User: What surface does this nanobody cover on KhpA, an RNA-binding protein from Lentisphaera?

Target: MLSFLKKLFGLESSNAGDFYPQPVGGDEDLVQLVKFMVVRMVDEPEAVQVRGENNDKGFQITVKCNQSDIGKIIGKAGKNIQALRALVSGAGVRGSRRVSVEIED

Starting nanobody: QVQLVESGGGLVQAGGSLRLSCAASGILSRIKSYGWYRQAPGKERELVAGIFTKSGRTYYADSVKGRFTISRDNAKNTVYLQMNSLKPEDTAVYYCAASESTFFIGDYWGQGTQVTVSS

Advisor: It covers a helical face, with Gln67, Ile70, Ile74, Ile81 and Arg85, and the neighboring strand and tail, from Val101 to Asp105. Numbering is sequential along each chain, with no antibody scheme, and residues belong to the nanobody unless I assign them to the target. The structures and binding effects may be plausible, but all are computed and none is measured.

User: What does S101L/T102K do in CDR3?

Advisor: This mutant ranks far worse than the starting design, our reference. Ser101 and Thr102 hydrogen-bond to target Glu102, and Thr102 also to the backbone of target Ile103. The mutant cannot be placed reliably. Losing both small hydroxyl side chains may undo that fit.

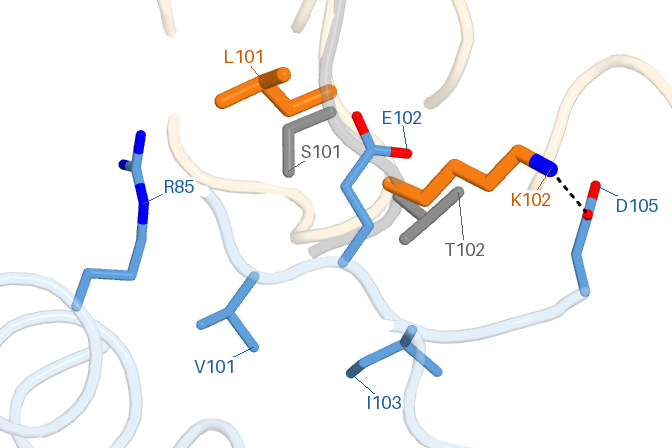
S101L/T102K near target Glu102 and Ile103, with old side chains gray, new ones orange and target residues blue. These views use one predicted model apiece and draw its polar contacts as dashes; only those that persist from model to model count as bonds in the text.

User: And K32T, in CDR1?

Advisor: It scores below the reference. Lys32 only grazes target Gln60 and Asp105, and threonine keeps just the faint Asp105 contact. That explains little, though the positive charge may suit the acidic tail.

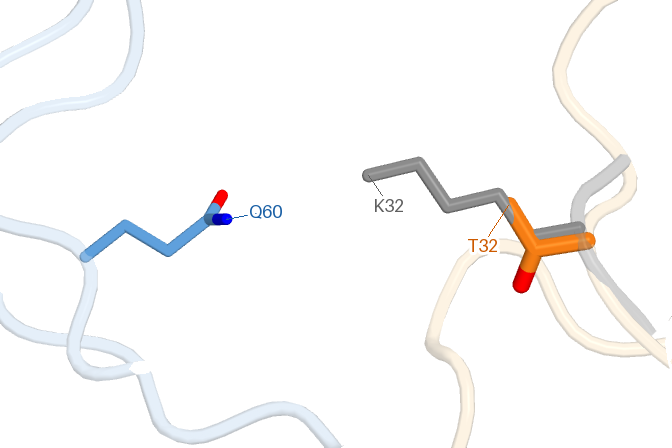
K32T with target Gln60.

User: How does K54A/R57H fare in CDR2?

Advisor: It is predicted to bind much worse. In the reference, Lys54 lies against target Asp105 and bonds to it through its backbone, while Arg57 rests on target Gln67. No dependable complex emerges once these long, basic side chains are replaced, and either mutation could be responsible.

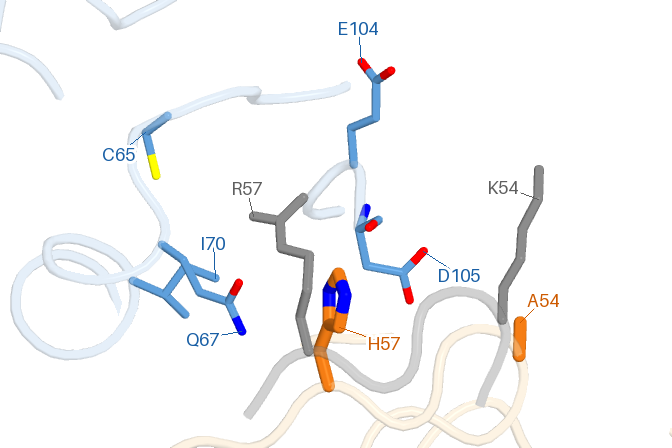
K54A/R57H near target Gln67 and Asp105.

User: What about Y59W/T102I/F103Y?

Advisor: It is far inferior by the score. Tyr59 in CDR2 covers target Gly71, and Phe103 in CDR3 sits among target Ile81, Val101, Glu102 and Ile103. The mutant's placement is too uncertain to read. Isoleucine lacks the hydroxyl Thr102 offers the target strand, which is one possible cause.

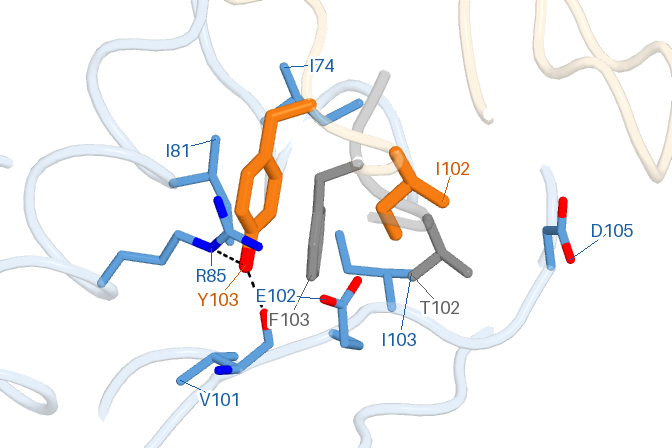
T102I and F103Y near target Ile81, Glu102 and Ile103.

User: What happens with T53V/F103W?

Advisor: This mutant ranks better and becomes the reference. Trp103 keeps phenylalanine's partners, also reaches target Ile73, Ile74 and Arg85, and hydrogen-bonds to the backbone of target Val101. Position 53 in CDR2 only brushes target Asp105 either way, and Arg57 leaves target Gln67. A larger ring with an NH donor plausibly suits this mostly hydrophobic pocket, though the mutations are not separated.

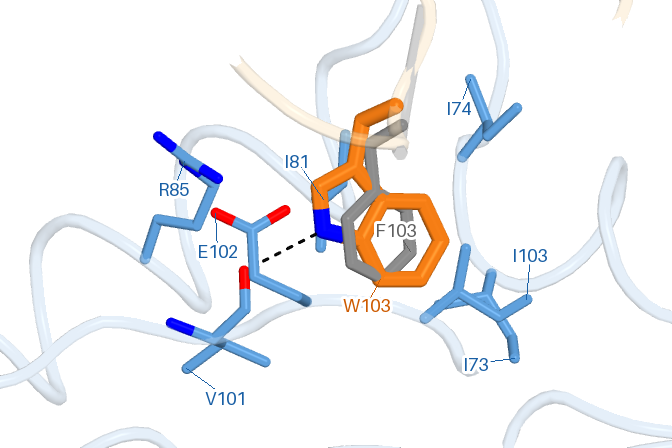
F103W among target Ile73, Ile74, Ile81 and Val101.

User: And T58H/Y59N/S101W on top of that?

Advisor: The result scores far below the reference. His58 in CDR2 keeps the backbone bond to target Gln67. Asn59 trades tyrosine's cover of target Ile70 and Gly71 for a bond to the Gly71 backbone. Trp101 leans on target Glu102, while Trp103 loses target Ile73, Ile74 and Glu102. Less hydrophobic burial is a likely cost.

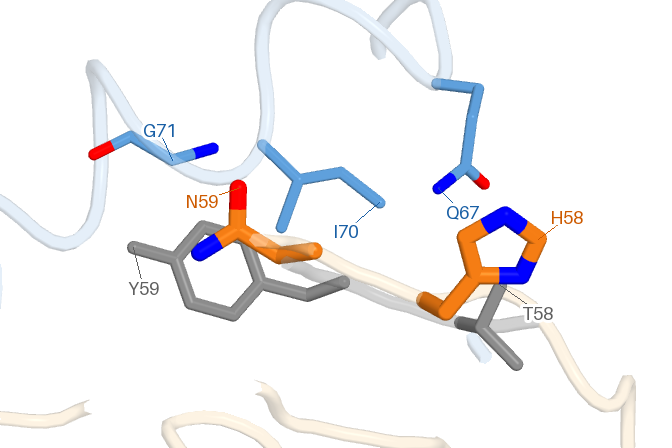
T58H and Y59N beside target Gln67, Ile70 and Gly71.

User: How about K54S/S101E/T102N?

Advisor: Predicted binding is much worse. Glu101 forms a salt bridge with target Arg85 but sits near the like-charged target Glu102. Asn102 loses threonine's hydrogen bonds to the strand, Ser54 loses the hold on target Asp105, and Phe52 leaves target Ile70. The salt bridge apparently cannot make up for all that.

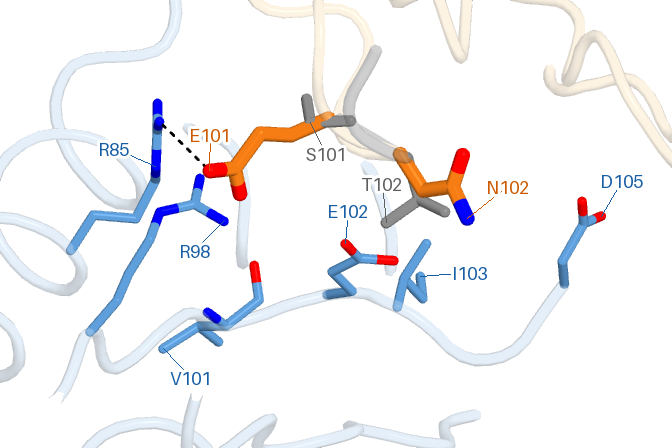
S101E and T102N near target Arg85, Glu102 and Ile103.

User: What does R57T/T102S give?

Advisor: It ranks worse than the reference. Ser102 preserves threonine's bonds to the strand. Thr57 rests against target Gln67, giving up the bond arginine now makes to the backbone of target Glu104, and Thr58 loses its backbone bond to Gln67. The cost may therefore lie in CDR2.

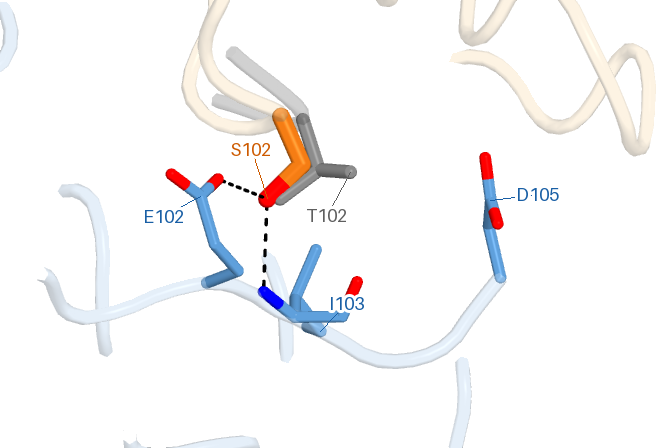
T102S with target Glu102, Ile103 and Asp105.

User: And V53T/K54R/S101K?

Advisor: By the score, it is far inferior. Thr53 stays marginal, and Arg54 keeps the backbone bond to target Asp105 but no longer lies against it. Lys101 meets target Glu102 without a salt bridge. Phe52 slips off target Ile103, and Ser55 loosens against Asp105. Lysine near target Arg85 could be unfavorable, but nothing isolates it.

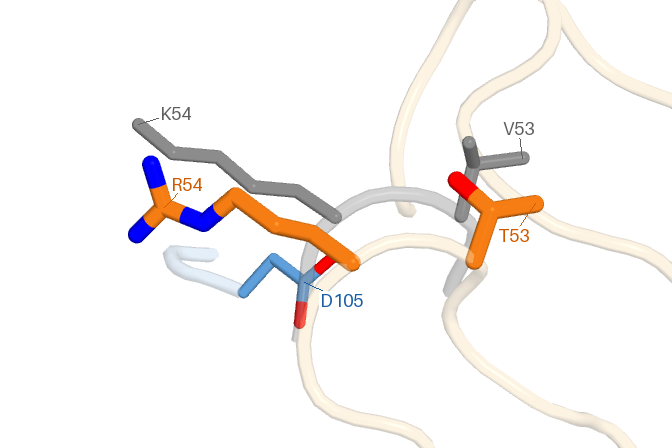
V53T and K54R beside target Asp105.

User: What comes of F52L/R57T/T102S?

Advisor: It is predicted to bind better, and all three mutations carry forward. Since R57T/T102S alone ranks worse, F52L makes the difference in this setting. Leu52 in CDR2 keeps target Asp105 but gives up phenylalanine's contact with target Ile70 and Ile103. Thr57 again rests on target Gln67, Ser102 keeps the strand bonds, and Tyr59 gains target Ile74. Perhaps the smaller side chain lets its neighbors settle.

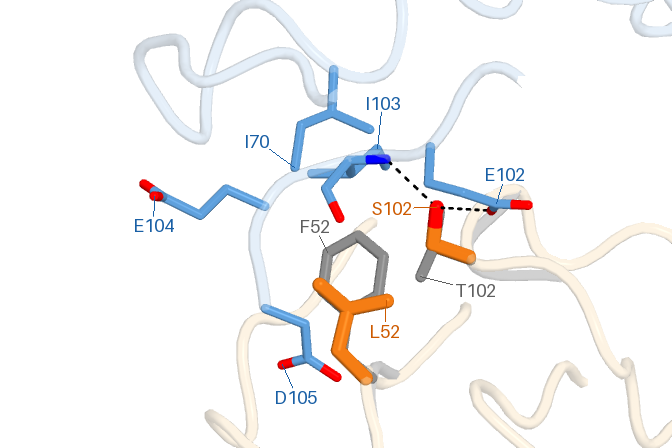
F52L and T102S near target Ile70, Glu102, Ile103 and Asp105.

User: What about F104L by itself, in CDR3?

Advisor: It scores above the reference and replaces it. Phenylalanine presses against target Ile74, whereas leucine hardly reaches it. Tyr59 leaves target Gly71 and Ile105 leaves target Arg85, but the framework gains: Tyr37 meets target Ala77, Glu46 meets target Lys76, and Glu44 forms a salt bridge with target Lys79. Removing the ring may let the nanobody lean toward this basic patch.

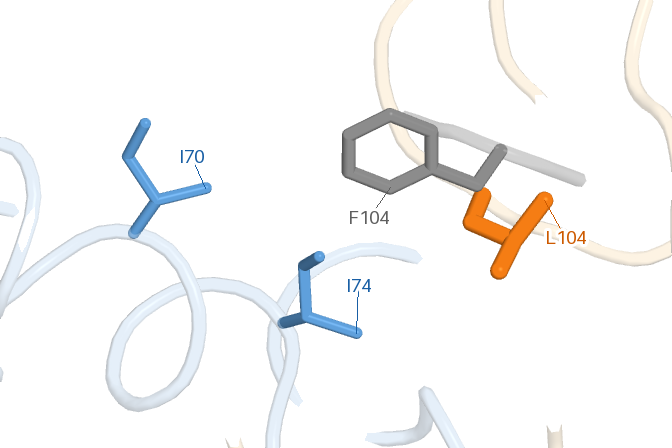
F104L beside target Ile70 and Ile74.

User: How does S55G/S102T/I105N compare?

Advisor: It ranks much worse. Gly55 in CDR2 keeps only the backbone bond to target Asp105, losing serine's side-chain bond, although Thr57 picks up a bond there. Thr102 retains the strand bonds. Asn105 in CDR3, like isoleucine, makes little contact, yet Glu46 and Leu47 let go of target Lys76. The missing hydroxyl and that framework shift could both matter.

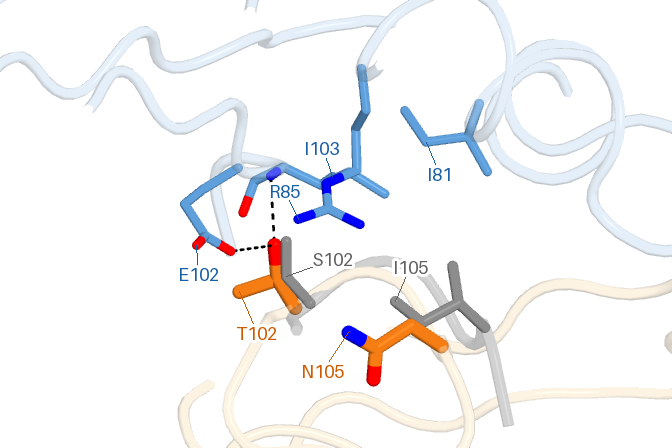
S102T and I105N near target Arg85, Glu102 and Ile103.

User: And S55H/T58D?

Advisor: This mutant is inferior by the score. Asp58 keeps threonine's bonds to target Gln67. His55 still lies against target Asp105 but lacks serine's side-chain bond, and Lys54 loses its hold there, even as Thr57 gains a bond. Histidine may be too bulky for this turn.

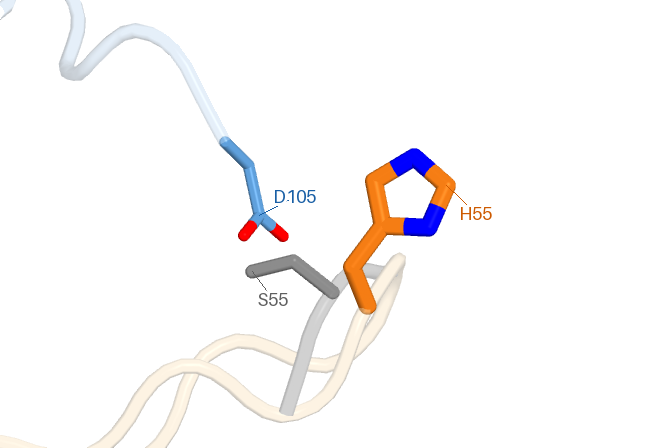
S55H beside target Asp105.

User: What is the outcome of K54R/S102T/I105V?

Advisor: It is superior by the score and becomes the reference. Arg54 holds target Asp105 as lysine does. Thr102 keeps the strand bonds, and its close contact shifts from target Glu102 to Asp105. Val105, like isoleucine, skims target Ile81, Gln82 and Arg85. These small differences do not explain the gain, but K54R and S102T are evidently tolerable despite appearing in earlier, lower-ranked mutants.

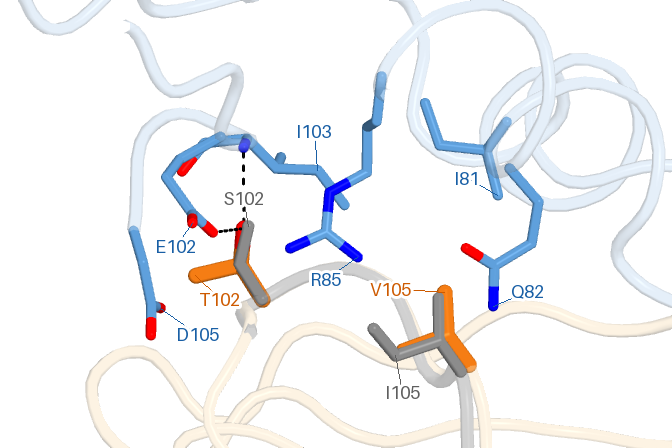
S102T and I105V near target Arg85, Glu102 and Asp105.

User: What about S55Y/T102N/W103F?

Advisor: The mutant is predicted to bind far worse. Tyr55 loses the side-chain bond to target Asp105, and Asn102 the one to target Glu102. Phe103 stays in the pocket but no longer reaches target Val63 or bonds to the backbone of target Val101. New bonds from Thr57 and Ser101 seem not to compensate.

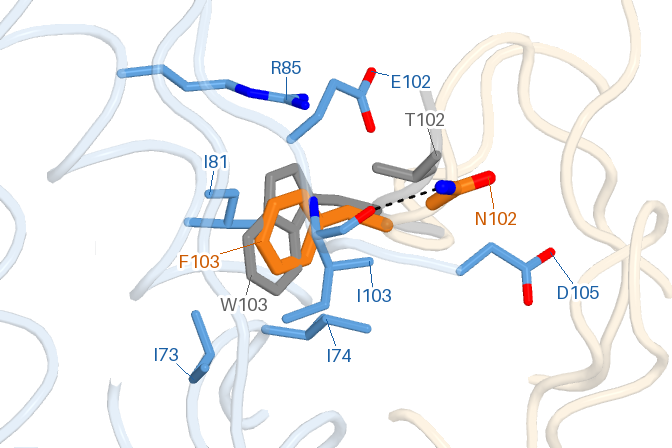
T102N and W103F among target Ile73, Ile81, Glu102 and Ile103.

User: How does L52W/S55E do?

Advisor: It falls far below the reference in score. There, Leu52 touches target Ile103 and Asp105, and Ser55 bonds to Asp105. The mutant has no trustworthy docked arrangement. Tryptophan may crowd the site, and glutamate would bring negative charge to an acidic tail.

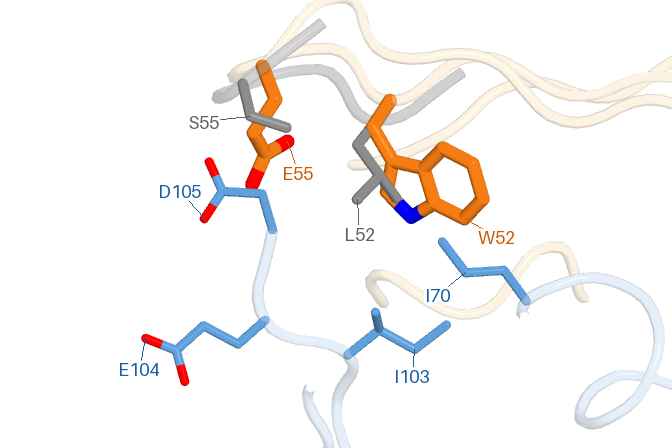
L52W/S55E near target Ile103, Glu104 and Asp105.

User: And T58R/T102N/W103Y?

Advisor: It ranks worse. Arg58 keeps the backbone bond to target Gln67 but loses the side-chain one. Asn102 maintains the strand bonds here, though Ser101 loses its bond to target Glu102. Tyr103 bonds to target Arg85 and the Val101 backbone but misses target Val63 and Ile73, suggesting that it fills the pocket less fully.

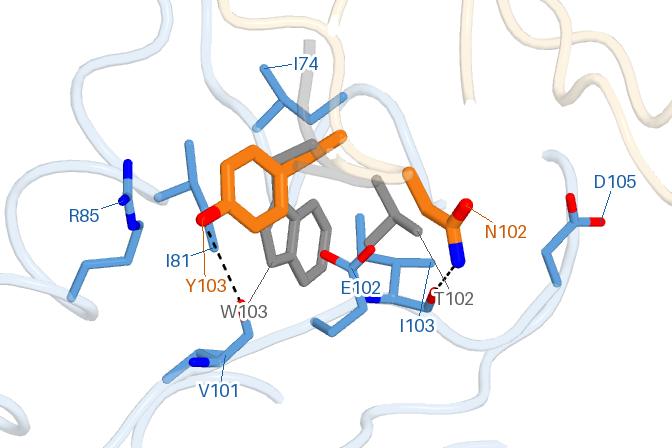
T102N and W103Y near target Ile81, Arg85, Val101 and Glu102.

User: What does L52G/S55G/S101T do?

Advisor: Its predicted binding is much worse, and no reliable placement emerges. The glycines remove Leu52's contact with target Ile103 and Asp105 and Ser55's hydroxyl, and may make CDR2 too flexible. Whether Thr101 could keep serine's bond to target Glu102 is unknown.

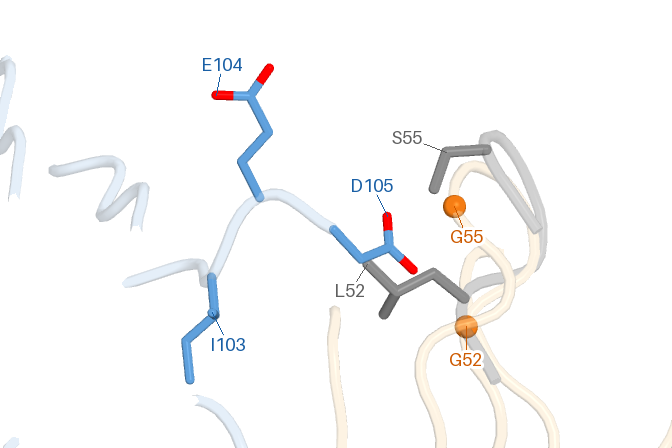
L52G and S55G near target Ile103, Glu104 and Asp105.

User: Which design is best overall?

Advisor: The one carrying F52L/T53V/K54R/R57T/F103W/F104L/I105V. It ranks far better than the start, and its interface is predicted with confidence.

Final nanobody: QVQLVESGGGLVQAGGSLRLSCAASGILSRIKSYGWYRQAPGKERELVAGILVRSGTTYYADSVKGRFTISRDNAKNTVYLQMNSLKPEDTAVYYCAASESTWLVGDYWGQGTQVTVSS

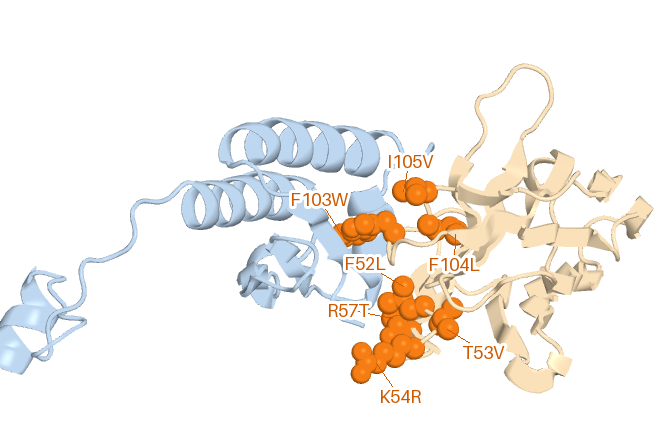
The whole final complex, with the target pale blue, the nanobody pale orange and side chains that differ from the start as orange spheres.

User: So what does this target want from a binder?

Advisor: The predictions favor tryptophan at 103, filling the pocket formed by target Val63, Ile73, Ile74 and Ile81 and bonding to the target's Val101 backbone. Beside it, they favor small hydroxyl side chains, Ser101 and threonine or serine at 102, to engage target Glu102 and Ile103.

Around target Asp105, they favor Ser55, a long basic residue at 54, and leucine at 52 when paired with Thr57. Thr58 bonds to target Gln67, and Tyr59 covers target Ile70 and Ile74. Leucine is preferred to phenylalanine at 104, seemingly because it lets the framework reach the target from Lys76 to Lys79.

The predictions argue against replacing Ser55, putting bulky or charged residues at 101, dropping the hydroxyl at 102, using tryptophan or glycine at 52, or shrinking Trp103. Those warnings come from combined mutations, so each is less certain for any single position.